The target was an EthD domain-containing protein from Chloroflexota. Its site combined a helical face, an adjoining loop and a few strand residues, with nonpolar side chains lying among several lysines. All structures and binding outcomes described here were computed, not measured.

Target sequence: MIKTIALAHRKPGLTREEYSKYWLETHAPLAARLIPYVKRYVQNHFVEVPGMEYEGDGIVEMWYDDIQSWQKSRDVVMSNKELAMDAANFVKMKAGNFWVVEEHVILDKMNKK

The starting binder had 63 residues, forming two helices and a short C-terminal tail: QNITDEELEAAQQMHLKYLQAVDKAEKELAKGPSGATYRRLREAKAKAKKYSDIFIAGYGPAV

The predicted pose of the binder on its target:
């Protein structure tokens, strides 16, 4: 299983609150419907903590069966006009903020069933 | 060392432009298949791909 991680930046002129609201309420349902082959899609919205400064505004995580599934998904997503237009409403493009990783869960106490 | 944020944003706008051109060309082809309508569709797809290849370092519009 392969995981992708992206550090997201908000479009200039938005507050973080406006960015987070649009991402979760407008973009997320569209992305969840349109992104193929993704097994899990998680948005991490940055939380204000006194004394902490963050690069960017959030982190998106996506899980795929393998690299080939991710590459197929990327090709479909990159050709989708509706998704591209919606991303342009709230995201600032920034290079060097995307990673493909192998996830290793060392401890998991969240599922008690 | 490769592409600036401004160049990347400009590529995003061009990508959007040519995705819209693909939609238009597909509608024209559906109404009247011809050498010209096939050529316009092929050219629009090639341009959309050119600008999407700028995102091939793994950053796409689905953030």
């Amino acid at each position: 299983m392969i995981k992708t991680i992206a550090l997201a930046h908000r479009k200039p002129g938005l507050t973080r609150e406006e960015y987070s609201k649009y991402w979760l309420e407008t973009h997320a349902p569209l992305a969840a419907r349109l992104i193929p082959y993704v097994k899990r899609y998680v948005q991490n919205h940055f939380v204000e903590v006194p004394g902490m400064e963050y690069e960017g505004d959030g982190i998106v995580e996506m899980w795929y069966d393998d690299i080939q599934s991710w590459q197929k998904s990327r090709d479909v997503v990159m050709s989708n006009k509706e998704l591209a237009m919606d991303a342009a409403n709230f995201v600032k493009m920034k290079a060097g903020n995307f990673w493909v990783v192998e996830e290793h869960v060392i401890l998991d106490k969240m599922n008690k069933k | 060392q490769n592409i600036t944020d401004e160049e990347l944003e400009a590529a995003q706008q061009m990508h959007l432009k040519y995705l819209q051109a693909v939609d238009k060309a597909e509608k024209e082809l559906a109404k009247g298949p011809s050498g010209a309508t096939y050529r316009r569709l092929r050219e629009a797809k090639a341009k959309a791909k050119k600008y999407s290849d700028i995102f091939i370092a793994g950053y796409g519009p689905a953030v």

Round 1 changed D to V at position 5 and D to Y at position 23, and the variant ranked lower than the start. These aspartates on the binder's first helix had rested against target K94 and K81, respectively, the latter in a salt bridge. The variant could not be placed reliably, perhaps because the lysines had lost their acidic partners.

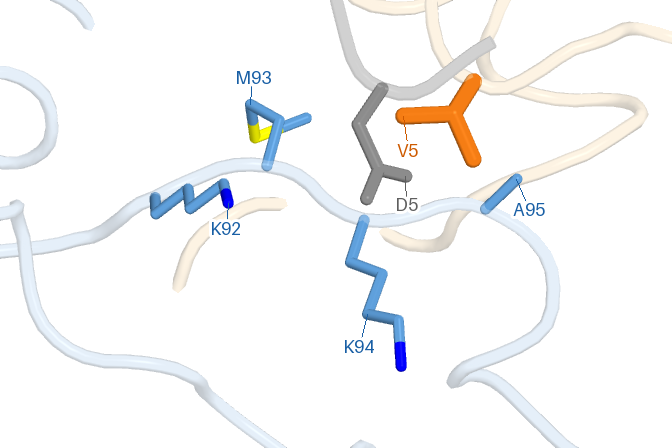
D to V at position 5 near target M93, K94 and A95, with the old side chain gray, the new one orange and target residues blue. Dashes in these pictures mark polar contacts in a single prediction; the text follows the consensus of the predictions, so the two can differ.

Round 2 tried A to L at position 57 and Y to F at position 59, and came out level with the start. In the second helix, L57 only grazed target F98, while F59 kept the tyrosine's contact with target M93 and added V91. The tail lost a hydrogen bond to target H27. The start remained the working design.

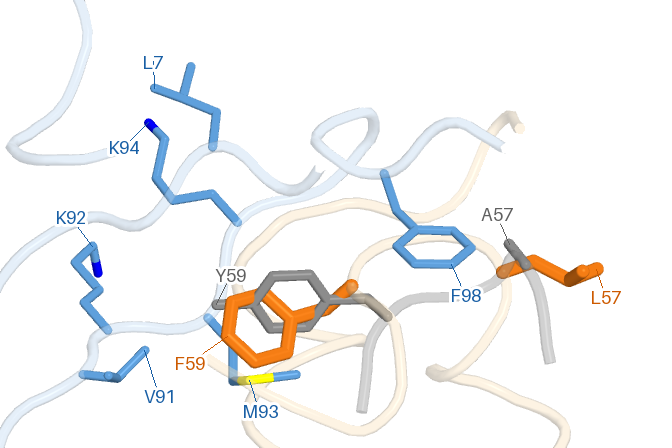
Y to F at position 59 and A to L at position 57, beside target V91, M93 and F98.

In round 3, Q to V at position 12 with V to F at position 63 underperformed in silico. Q12, in the first helix, had lain against target M93. The terminal V63 had touched target V91, its backbone hydrogen bonding to W23 and H27. No dependable binding mode emerged to show which change was responsible.

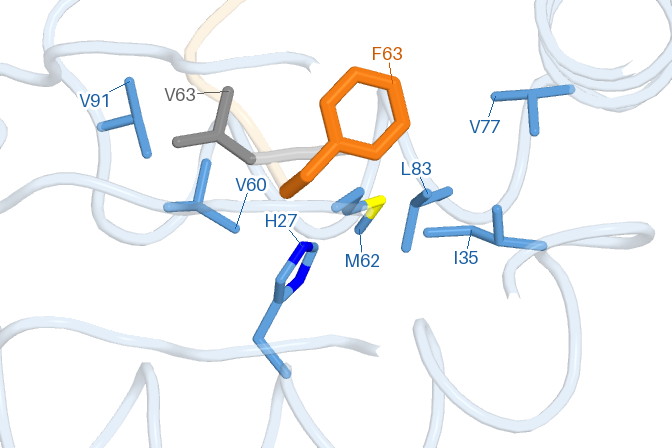
V to F at position 63, among target H27, V60, M62 and V91.

Round 4 brought L to I at position 16 and V to L at position 63, and came out ahead in the prediction. In the first helix, I16 met target A84 and M85 as leucine had. L63 left target V91 for the strand residues V60 and M62, and its backbone bonded to W23 and Y41. The longer side chain plausibly reached that nonpolar surface more easily. Both changes entered the working design.

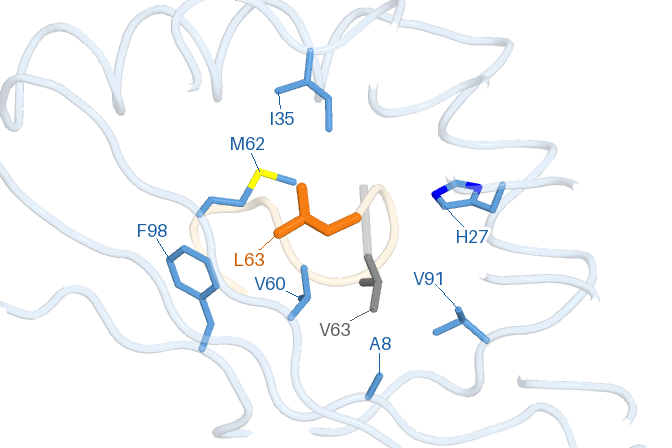
V to L at position 63, with target V60, M62 and V91.

Round 5, L to I at position 8 and L to V at position 19, left the ranking essentially unchanged. I8 kept the first helix against target M93, K94 and A95. V19 added target N80 and A84 to its neighbours S79 and K81, but binder H15 and I16 lost packing, and binder K27 approached the like-charged target K81. Gains and losses may have cancelled, and neither change was kept.

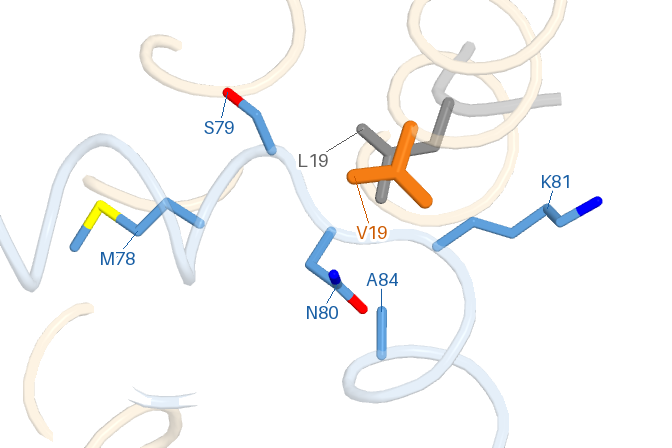
L to V at position 19, near target S79, N80, K81 and A84.

With A to Y at position 62 and L to R at position 63, round 6 outperformed the working design in silico. A62 had offered only a backbone hydrogen bond to target H27, whereas Y62 nestled among target V77, M78, L83, A84 and A87. R63 took over the H27 bond and lay against target A6 and V60. Binder P61 also gained target W70 and R74, and binder Q12 bonded to the backbone of target A84. An aromatic ring covering a nonpolar patch was an attractive explanation, although the changes were not separated. Both were carried forward.

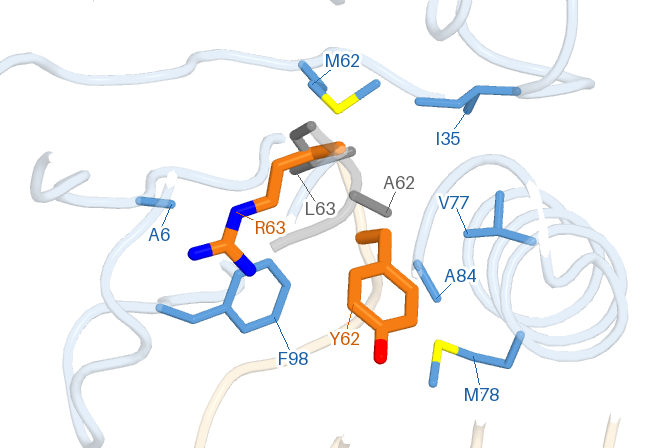
L to R at position 63 and A to Y at position 62, with target A6, V77, M78 and A84.

Round 7 changed Y to V at position 62 and R to I at position 63, and ranked far lower. V62 touched only target V91, abandoning the helical patch, while I63 moved to target I35 and M62 without the H27 bond. Binder P61 and Q12 lost their new contacts, suggesting that nonpolar character alone could not seat the tail.

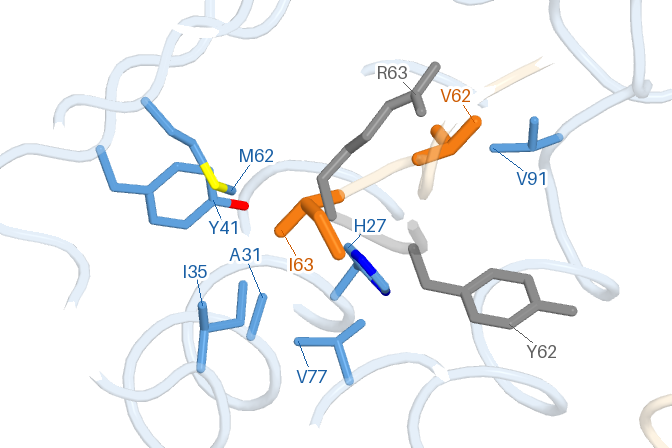
R to I at position 63 and Y to V at position 62, near target I35, M62 and V91.

Round 8 paired D to L at position 5 with R to E at position 63, and fell far behind in the prediction. In the working design, D5 formed a salt bridge with target K94 and a hydrogen bond to the backbone of A95, neither possible for a leucine side chain. Glutamate may also have suited target A6 and V60 less than arginine's longer aliphatic stem did, but the variant's placement was too uncertain to tell.

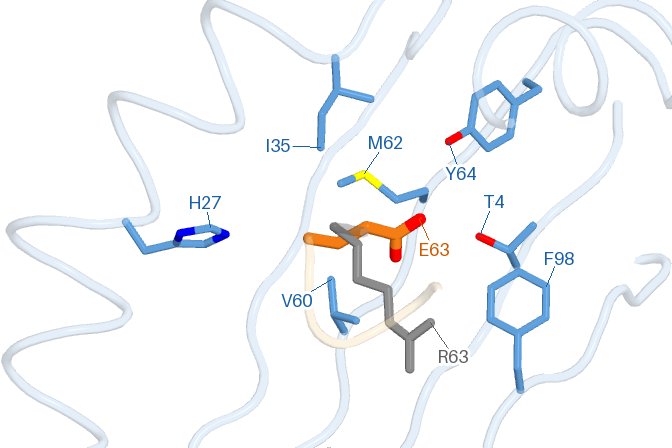
R to E at position 63, beside target H27, V60 and M62.

In round 9, Q to F at position 12 and L to T at position 19 underperformed heavily in silico. Phenylalanine could not reproduce the glutamine's hydrogen bond to target A84, and threonine offered less surface than leucine to target S79 and K81. Either might have mattered, as no trustworthy complex was obtained.

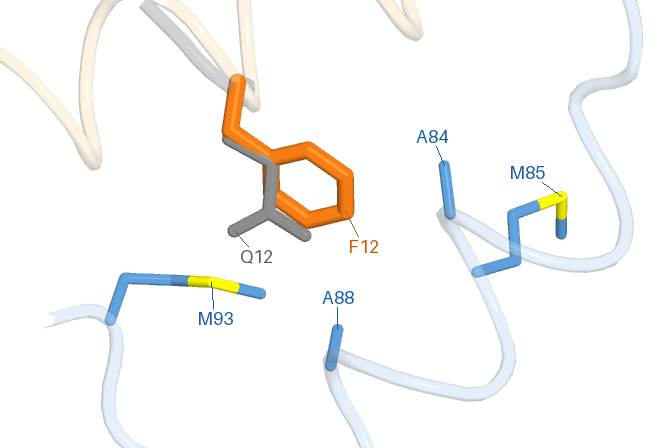
Q to F at position 12, overlaid on the earlier pose near target A84, M85 and M93.

Round 10 tried Q to H at position 12 and L to V at position 19, and ranked far below the working design, with no reliable docking. Valine had been tolerated in round 5, albeit in another background. Suspicion therefore fell on histidine, whose rigid ring may have fitted between target A84 and M93 less well than glutamine.

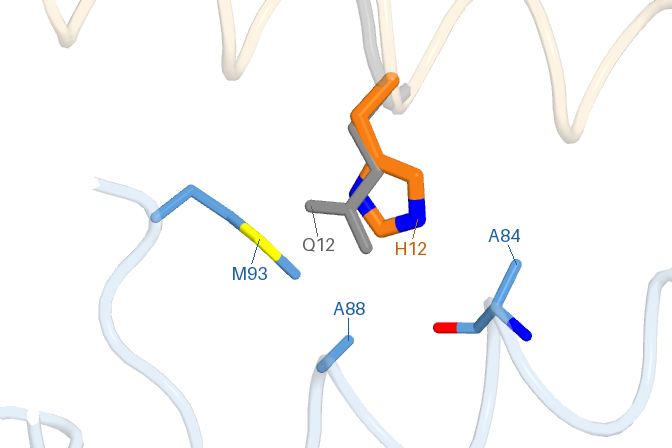
Q to H at position 12, overlaid on the earlier pose with target A84, A88 and M93.

Round 11 introduced I to R at position 56 and P to L at position 61, and came out far behind in the prediction. I56, in the second helix, had leaned on target R74 and M78; arginine found no stable partner, possibly repelled by R74. L61 traded the proline's contacts with target W70, R74, M78 and F98 for V91 and M93, and the first helix lost polar contacts. Proline's rigidity may have helped position the tail.

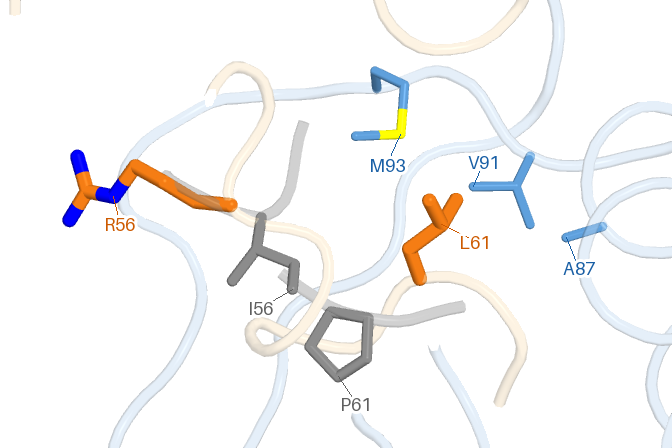
P to L at position 61 and I to R at position 56, with the old binder overlaid on the new pose near target A87, V91 and M93.

Round 12 combined A to V at position 48 with F to L at position 55, and ranked far higher. Both lay in the second helix. V48 just brushed target M78, where alanine had made no lasting contact, and L55 kept M78 while giving up M93. Binder S52 gained a hydrogen bond to the M78 backbone and binder Y59 reached target V91, although binder L8 lost target K94 and Q12 lost its hydrogen bond. The helix may have settled more snugly, but these modest shifts did not fully explain so large a gain. Both changes joined the working design.

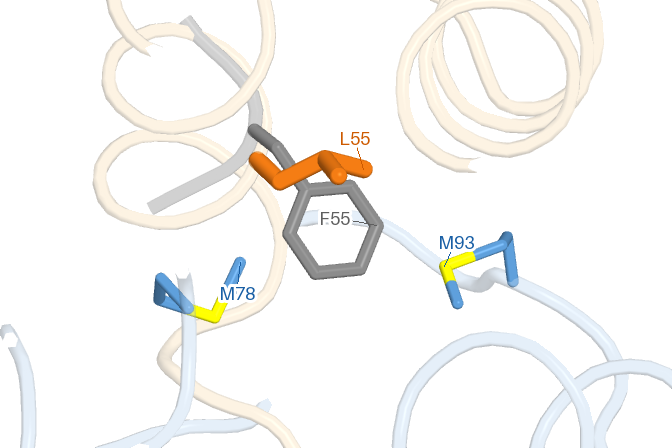
F to L at position 55, with target M78 and M93.

In round 13, L to N at position 19 and Y to W at position 59 ranked far lower. W59 touched target V91 and M93 just as tyrosine had. N19 kept target K81 but lost S79, and binder Q20 came away from K81. Weaker packing by the small polar residue was one possible cause, and tryptophan's bulk another.

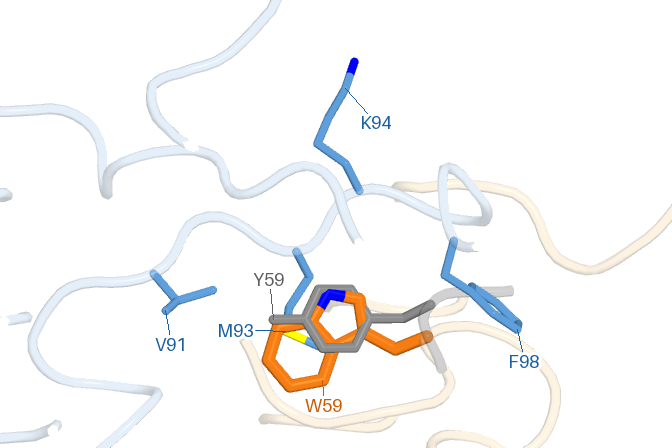
Y to W at position 59, near target V91, M93 and F98.

Round 14, Y to E at position 62 and R to A at position 63, underperformed by a wide margin in silico. E62 touched only target M62, having left a nonpolar patch that presumably disfavored its charge. A63 kept the backbone bond to target H27 but no longer reached A6 or V60. Binder S52 lost its hydrogen bond, and P61 lost target W70.

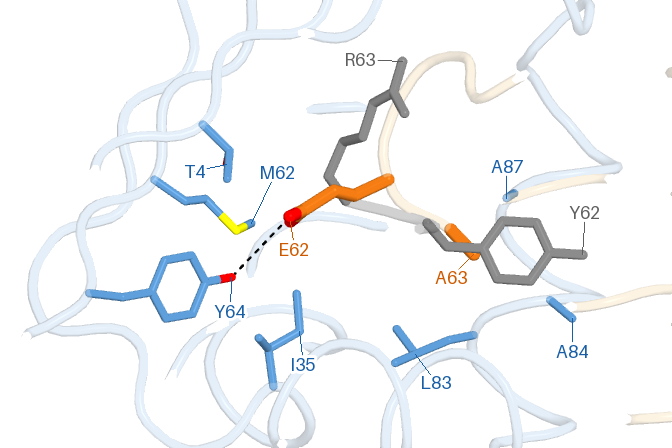
R to A at position 63 and Y to E at position 62, with the old binder overlaid on the new pose near target M62, A84 and A87.

Round 15 changed Q to R at position 12 and I to L at position 16, and landed far behind in the prediction, without a convincing binding mode. Leucine had already sat against target A84 and M85 in the start, as isoleucine did here. That made the long, charged arginine, replacing glutamine beside target M93, the likelier cause.

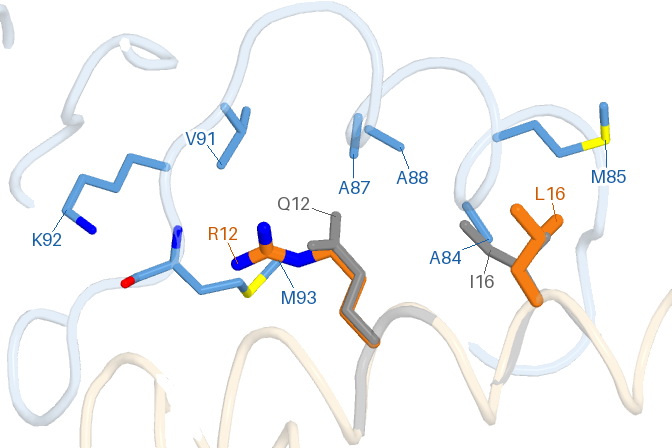
Q to R at position 12 and I to L at position 16, overlaid on the earlier pose with target A84, M85 and M93.

With Y to L at position 62 and R to P at position 63, round 16 ranked far lower. L62 held none of the tyrosine's contacts, and P63 merely skimmed target H27, V60, M62 and A87, without the backbone bond. Binder S52 lost its hydrogen bond and Y59 lost target V91, suggesting that the disturbance spread into the second helix.

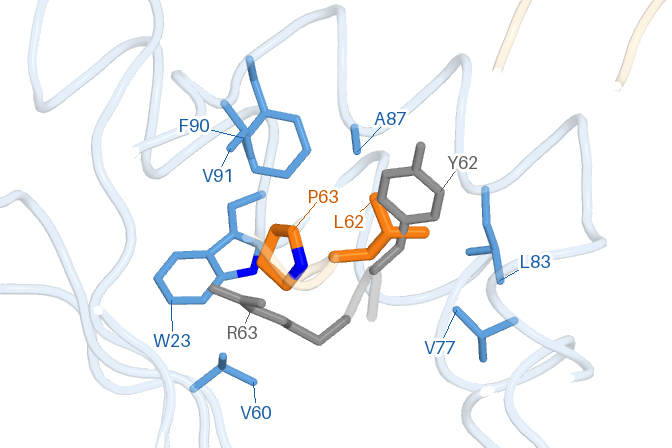
Y to L at position 62 and R to P at position 63, near target V60, V77 and A87.

The best design was that of round 12, which carried I16, V48, L55, Y62 and R63. It ranked far above the start, with a confidently predicted interface: QNITDEELEAAQQMHIKYLQAVDKAEKELAKGPSGATYRRLREAKAKVKKYSDILIAGYGPYR

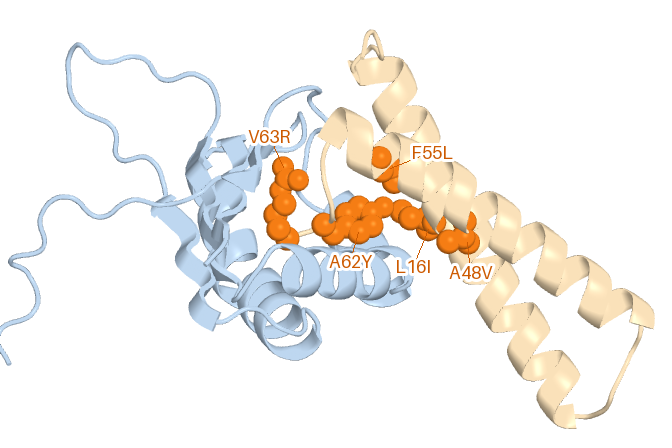
The final complex, with the target pale blue, the binder pale orange and side chains that differ from the start as orange spheres.

Overall, the predictions favored a binder that surrounded target M78 and M93. Binder L55 and I56 supplied aliphatic packing on M78, while H15 and S52 bonded to its backbone. Binder L8, Q12 and Y59 covered M93, I16 and L19 lay along the target's helical face, and the acidic D5 and D23 paired with target K94 and K81. In the tail, the favored combination was proline at 61, tyrosine at 62 on the nonpolar patch, and a long side chain at 63, here arginine, reaching the target's strands.

Because every change came with a partner, the cautions were tentative for any single position. The predictions argued against replacing the two aspartates with uncharged residues, putting a small polar residue at 19 or a positive charge at 56, and giving up P61 or Y62. Every variant that replaced Q12, whether with a branched, aromatic or charged side chain, also ranked lower.